A binder at this site on the RWD domain of mouse RWD domain-containing protein 1 faced two kinds of chemistry at once. Leucine and alanine side chains, which favor burial, lay among lysine and glutamates, which need water or a polar partner. Beside this helical surface ran a strand with backbone groups available for hydrogen bonding.

Target sequence: NELEALESIYPDSFTVLSESPPSFTITVTSEAGENDETVQTTLKFTYSEKYPDETPLYEIFSQENLEDNDVSDILKLLALQAEENLGMVMIFTLVTAVQEKLNEI

Starting nanobody sequence: EVKLVESGGGLVQPGGSLRLSCAASGGDSDVLRMGWYRQTPGKQRDLVADIRPSGSTRYGDSVKGRFTISRDNTKNTVYLQMNSLKPEDTAVYYCARLEVYVKGDSVGLHYYWGQGTQVTVSS

This is the structural model for those sequences.
């Protein structure tokens, strides 16, 4: 199932917070930039009752080196991508979109 | 502060067609989707159709192939073309718009609803 796949894909950054409802975090770190600086965010997802026919609940659980505008942009990106992926399990897609966003910062 | 105005409802015979319109005004927040729900007395509102900013659409199972959602160039007006209407399509049809706003480390949602327009399919 999706949670097993996520644990395999993100073995060091995936952490389960609850099983009922399923809730977990995934930490995403940008590629190193100038001076080996990176930005990082930990995304918290909670499955909604009708997921994936409804979007998951998502939030920024913690972050490092992000400005307020970056946090807002990530949250809006998550909102738009989740709505686009209704009907399919989507956490990998959401995390991948955030990874790409972080690499552009 | 968003206003949604529906129009186009009415009485129609089985097999007939209607086109609903919904015009949005007052908002320019980040829109997640806009579309139509319907409700019969004593029941919860059911999704009929919605459209997302990308243009992607979703339909309720009972209307797939018969109903089509679209929007105008401004993306502030959505239309529902209802073909091959059946008595079970009789309901009040509500325009709905979902907007998102950032609230600290998460998001909040604003749900906006129109006043509803009656569609009656009867012999």
């Amino acid at each position: 199932n999706e949670l097993e796949a996520l644990e395999s894909i993100y073995p060091d950054s995936f952490t389960v917070l609850s099983e009922s409802p399923p809730s977990f975090t995934i930490t995403v770190t940008s590629e190193a930039g100038e001076n080996d600086e990176t930005v990082q965010t930990t995304l918290k997802f909670t499955y909604s009752e009708k997921y994936p026919d409804e979007t998951p609940l998502y939030e920024i659980f913690s972050q490092e080196n992000l400005e307020d505008n970056d946090v807002s942009d990530i949250l809006k990106l998550l909102a738009l991508q989740a709505e686009e992926n209704l009907g399919m399990v989507m956490i990998f897609t959401l995390v991948t979109a955030v990874q790409e966003k972080l690499n552009e910062i | 502060e968003v206003k949604l105005v529906e129009s186009g409802g009415g009485l129609v015979q089985p097999g007939g067609s209607l086109r609903l319109s919904c015009a949005a005004s007052g908002g320019d927040s980040d829109v997640l989707r806009m579309g139509w729900y319907r409700q019969t007395p004593g029941k919860q509102r059911d999704l009929v159709a919605d459209i997302r900013p990308s243009g992607s659409t979703r339909y309720g199972d009972s209307v797939k192939g018969r109903f089509t959602i679209s929007r105008d160039n401004t993306k502030n007006t959505v239309y529902l073309q209802m073909n091959s209407l059946k008595p079970e399509d009789t309901a009040v049809y509500y325009c709905a718009r979902l907007e998102v706003y950032v609230k600290g480390d998460s998001v909040g949602l604003h749900y906006y609803w129109g006043q509803g327009t009656q569609v009656t399919v009867s012999s």

All structures and effects described here came from computational prediction, and none was confirmed by experiment. Numbering runs sequentially along each chain, without an antibody scheme. Every substitution was in the binder, and each mutant was built from and compared with the baseline, the best design up to that point.

The first mutant was R52Y/L98R/V100I/D105F. In CDR2, R52 had rested on target E84. In CDR3, L98 had grazed target E83, V100 had covered A79, and D105 had shared a backbone hydrogen bond with I60. In the prediction, this set seemed to hurt binding severely. The binder could no longer be placed reliably, so no contacts were available to single out a cause.

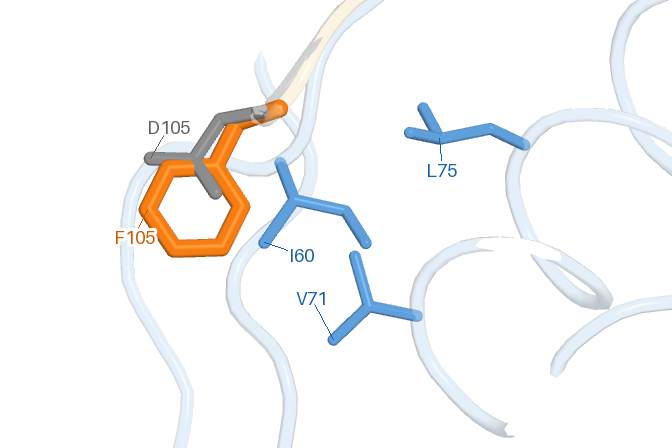
D105F is shown near target I60, V71 and L75, with the old side chain gray, the new one orange and target residues blue. Throughout, dashed lines are the polar contacts of just the one model drawn; the text counts only contacts that most of the models share.

V31W/L32F/R33H/P53F put aromatic rings into CDR1 and CDR2. V31 and P53 had brushed target L80, L32 had sat against A79, L80 and E83, and R33 had formed a salt bridge with E83. With these substitutions introduced, predicted affinity fell steeply. No dependable complex emerged. Crowding around target L80 and loss of the arginine's charge were both plausible causes.

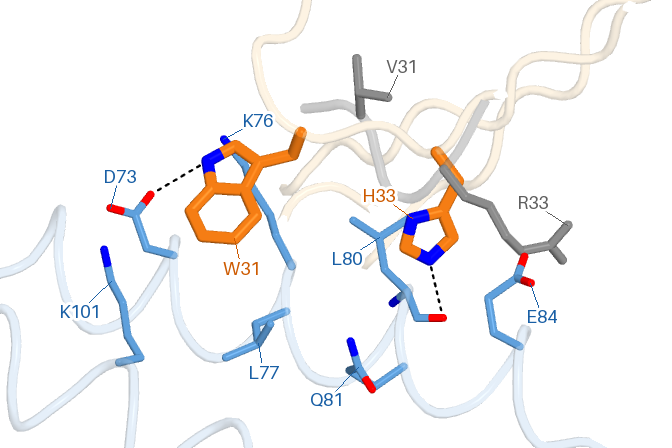
V31W and R33H appear with target K76, L77, L80 and E84, with the baseline binder superimposed on the mutant.

L32I was then tried alone, reshaping the CDR1 side chain that lay on target A79, L80 and E83. According to the model, it probably impaired binding greatly, and the binder's position became uncertain. Isoleucine branches closer to the backbone than leucine, which may have fitted poorly among the starting design's residues.

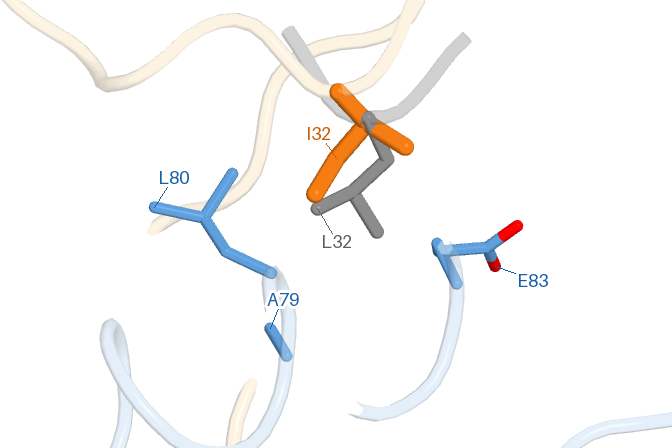
L32I is drawn beside target A79, L80 and E83.

D30W/V102Q/S106Y altered CDR1 and CDR3. D30 had made a salt bridge with target K76, V102 had nestled against S72, L75 and K76, and S106 had touched E59. The computed verdict was strongly detrimental. No trustworthy arrangement was found, perhaps because a charge pair was removed while a small nonpolar contact became longer and polar.

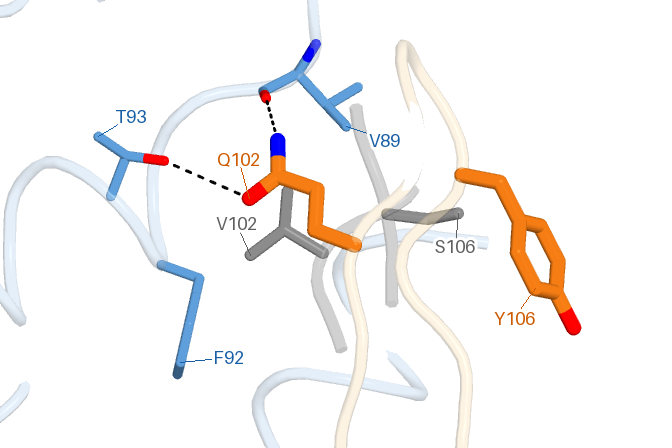
V102Q and S106Y appear with target V89, F92 and T93, with the baseline binder overlaid on the mutant.

In R52F/R58N/D105L, the two CDR2 arginines had lain on target E84 and skimmed L86, respectively, while D105 had held the strand at I60. This mutant outperformed the baseline in predicted binding and replaced it. F52 spread across target E83 and E84, N58 had no lasting partner, and L105 kept the backbone bond. Binder L98 settled onto E83, although S56 lost its hydrogen bond to target E84 and S106 eased away from E59. Nonpolar side chains may have suited I60 and the glutamates' carbon stems, but no single substitution could be credited.

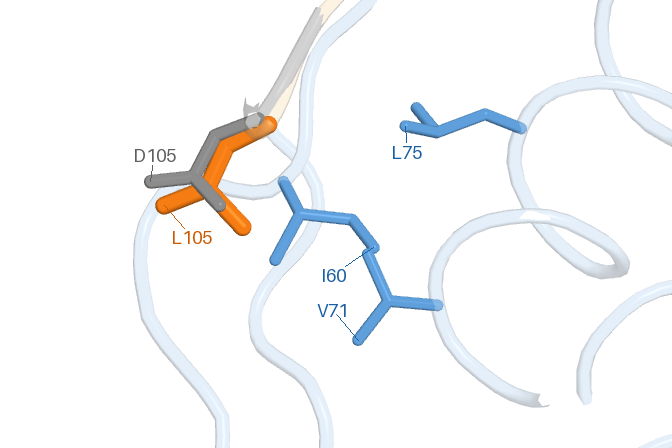
D105L is shown with target I60, V71 and L75.

Next came L32I/P53S/E99D/S106T. L32 had covered target A79, L80 and E83, and P53 had leaned on L80. In CDR3, E99 had lacked a steady partner, and S106 had skimmed target Y58, E59 and L75. The set seemed not to matter for modelled binding and was not kept. I32 and S53 drew back from target L80, while F52 reached it and V100 gained K76. L105 lost target I60, backbone bond included, and V107 lost Y58. Gains may have offset losses, and L32I was tolerated here despite its earlier result.

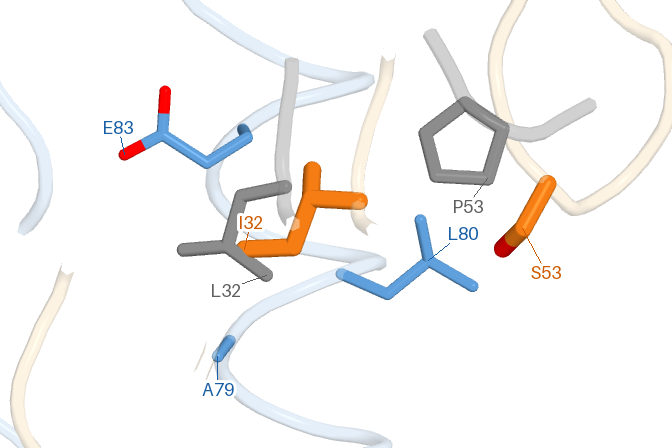
L32I and P53S are drawn with target A79, L80 and E83.

F52Y/L105T/L109R made three hydrophobic residues more polar. F52 had covered target E83 and E84, L105 had paired with I60, and L109 in CDR3 had only brushed Y58 and E83. With these changes, computed affinity fell. Yet Y52 added a hydrogen bond to the backbone of target E83, R109 formed a salt bridge with that residue, and T105 kept the strand pairing. The new polar bonds may not have repaid the cost of shedding water.

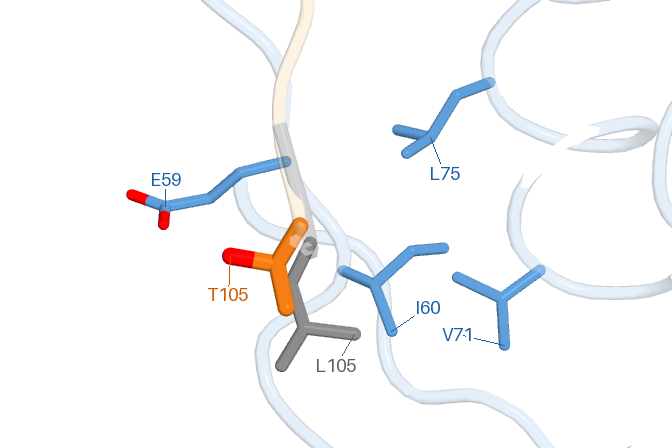
L105T appears beside target E59, I60, V71 and L75.

V102H/S106R/V107I enlarged three CDR3 side chains. V102 had rested on target S72, L75 and K76, V107 had met Y58 and L75, and S106 had made only glancing contacts nearby. Judging by the prediction, the combination probably impaired binding badly. The model settled on no clear complex. Limited room around target L75 was one possible explanation.

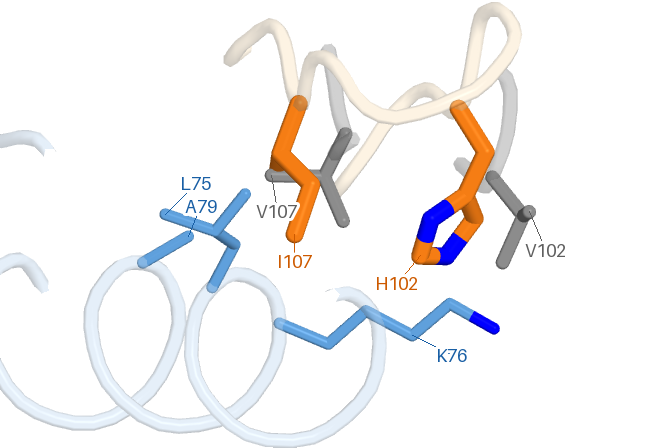
V107I and V102H are shown with target L75, K76 and A79, with the baseline binder superimposed on the mutant.

F52Y/E99D/L109R revisited F52, on target E83 and E84, and L109, at the fringe of Y58 and E83, and added the noncontacting E99. The modelled verdict was detrimental. Y52 and R109 made the same polar bonds to target E83 as before, while L98 lost its contact with E83 and V102 lost L75. Because L105 was unchanged this time, suspicion fell on F52Y, L109R or both.

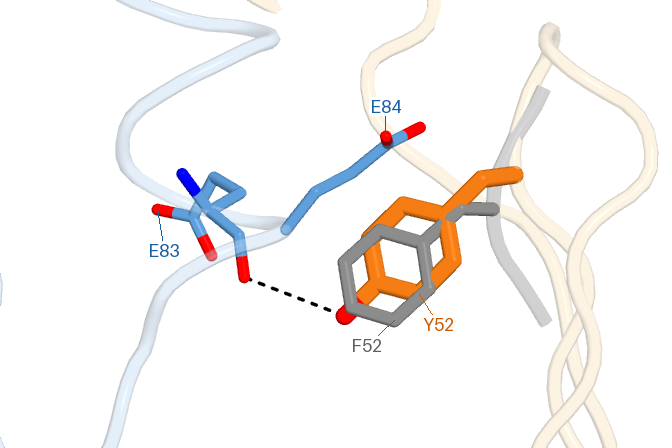
F52Y is drawn against target E83 and E84.

P53S alone replaced the CDR2 proline that leaned on target L80. The mutant slightly outperformed the baseline in computed binding and was carried forward. S53 scarcely reached L80, but F52 moved onto it, as in the earlier mutant containing P53S. Binder L32 lost target E83, and V100 lost A79. Removing proline's backbone constraint may have let the neighboring ring settle more fully.

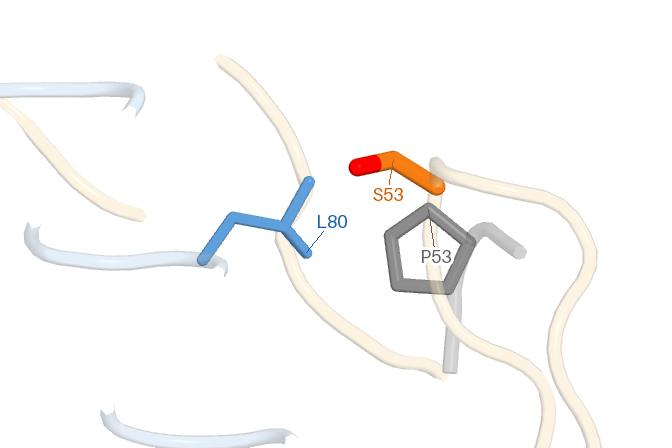
P53S is shown next to target L80.

S56K/E99D/S106T/G108E changed the rim of the interface. S56 in CDR2 had grazed target E84, S106 had skimmed Y58, E59 and L75, and neither E99 nor G108 in CDR3 had held a contact. The set seemed to help predicted binding and became the baseline. K56 lay against target E84 and V100 regained A79, while T106 stayed marginal and D99 and E108 found no steady partner. Lysine plausibly suited the acidic surroundings, but no salt bridge appeared and its contribution was not isolated.

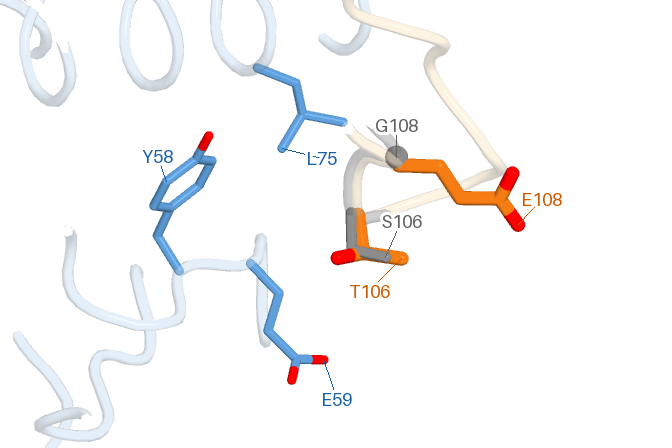
S106T and G108E appear with target Y58, E59 and L75.

R33H/F52K/L105D involved all three loops. R33 had paired with the charge of target E83, F52 had spanned L80, E83 and E84, and L105 had held I60. Once these were substituted, expected affinity dropped sharply. H33 made a hydrogen bond to target E83 in place of the salt bridge, while K52 gained a salt bridge there but left L80. D105 kept the backbone bond. Binder L32 and T106 picked up target E83 and E59, respectively, and L98 lost E83. Reduced nonpolar coverage may have contributed, as may the loss of the arginine.

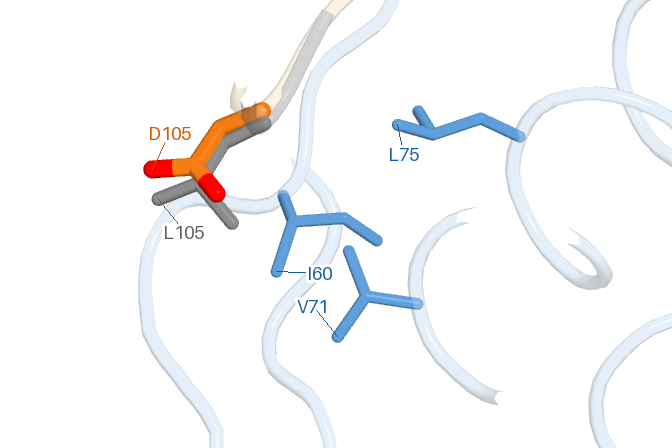
L105D is drawn with target I60, V71 and L75.

D30Y/V102N/V107W replaced the aspartate paired with target K76 and both valines touching L75. By the model's account, it probably weakened binding drastically. The binder had no reliable placement, so the cause remained open, though lost charge pairing, added polarity and added bulk were all candidates.

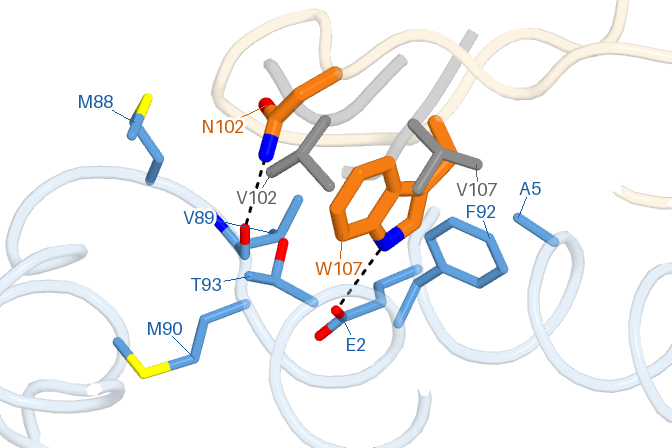
V107W and V102N appear with target M88, V89, F92 and T93, with the baseline binder overlaid on the mutant.

In L32I/Y101K/V107A, L32 had rested on target A79 and L80, Y101 in CDR3 had lacked a stable contact, and V107 had met Y58 and L75. The predicted verdict was slightly beneficial, and the mutant was kept. I32 reached target E83 as well as A79 and L80, A107 retained only faint contacts, and T106 settled on E59. A smaller residue at 107 may have let the loop shift, but the contacts did not establish the source of the gain. The effect of L32I evidently depended on the surrounding sequence.

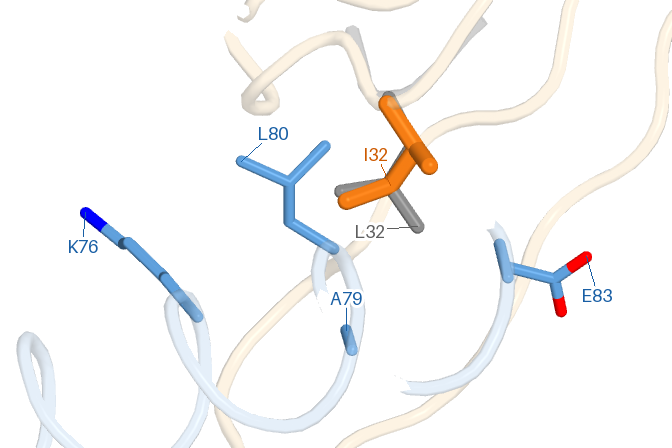
L32I is shown with target K76, A79, L80 and E83.

This mutant was the best design overall, with a confidently modelled interface and far better predicted binding than the start. It carried L32I/R52F/P53S/S56K/R58N/E99D/Y101K/D105L/S106T/V107A/G108E.

Final sequence: EVKLVESGGGLVQPGGSLRLSCAASGGDSDVIRMGWYRQTPGKQRDLVADIFSSGKTNYGDSVKGRFTISRDNTKNTVYLQMNSLKPEDTAVYYCARLDVKVKGLTAELHYYWGQGTQVTVSS

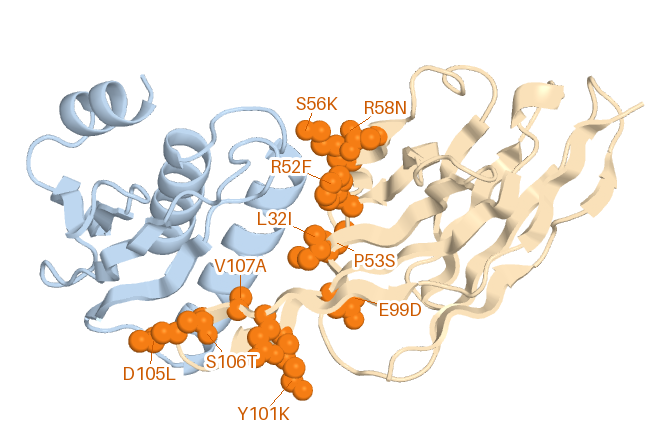
The whole final complex shows the target in pale blue and the binder in pale orange, with side chains that differ from the start as orange spheres.

The predictions favored a nonpolar center flanked by a few polar partners. On the helical surface, that meant an aliphatic residue at binder position 32 over target A79 and L80, phenylalanine at 52 across L80, E83 and E84, and compact valines at 100 and 102 against A79 and the L75 region. Binder L98 added cover on E83. Around these, binder D30 paired with target K76, R33 with E83, and S54 with E84, although none of those three was tested alone. Serine at 53 gave a small gain by itself, and lysine at 56 belonged to a favorable set. At the strand, position 105 could bond to the backbone of target I60 as aspartate, threonine or leucine, with leucine present in the best designs.

The predictions disfavored combinations that removed D30 or R33, made V102 polar, enlarged position 107, or added polar partners for target E83 at positions 52 and 109. Extra hydrogen bonds and salt bridges did not guarantee better modelled binding, and even the choice between leucine and isoleucine at 32 had to be judged in its sequence context.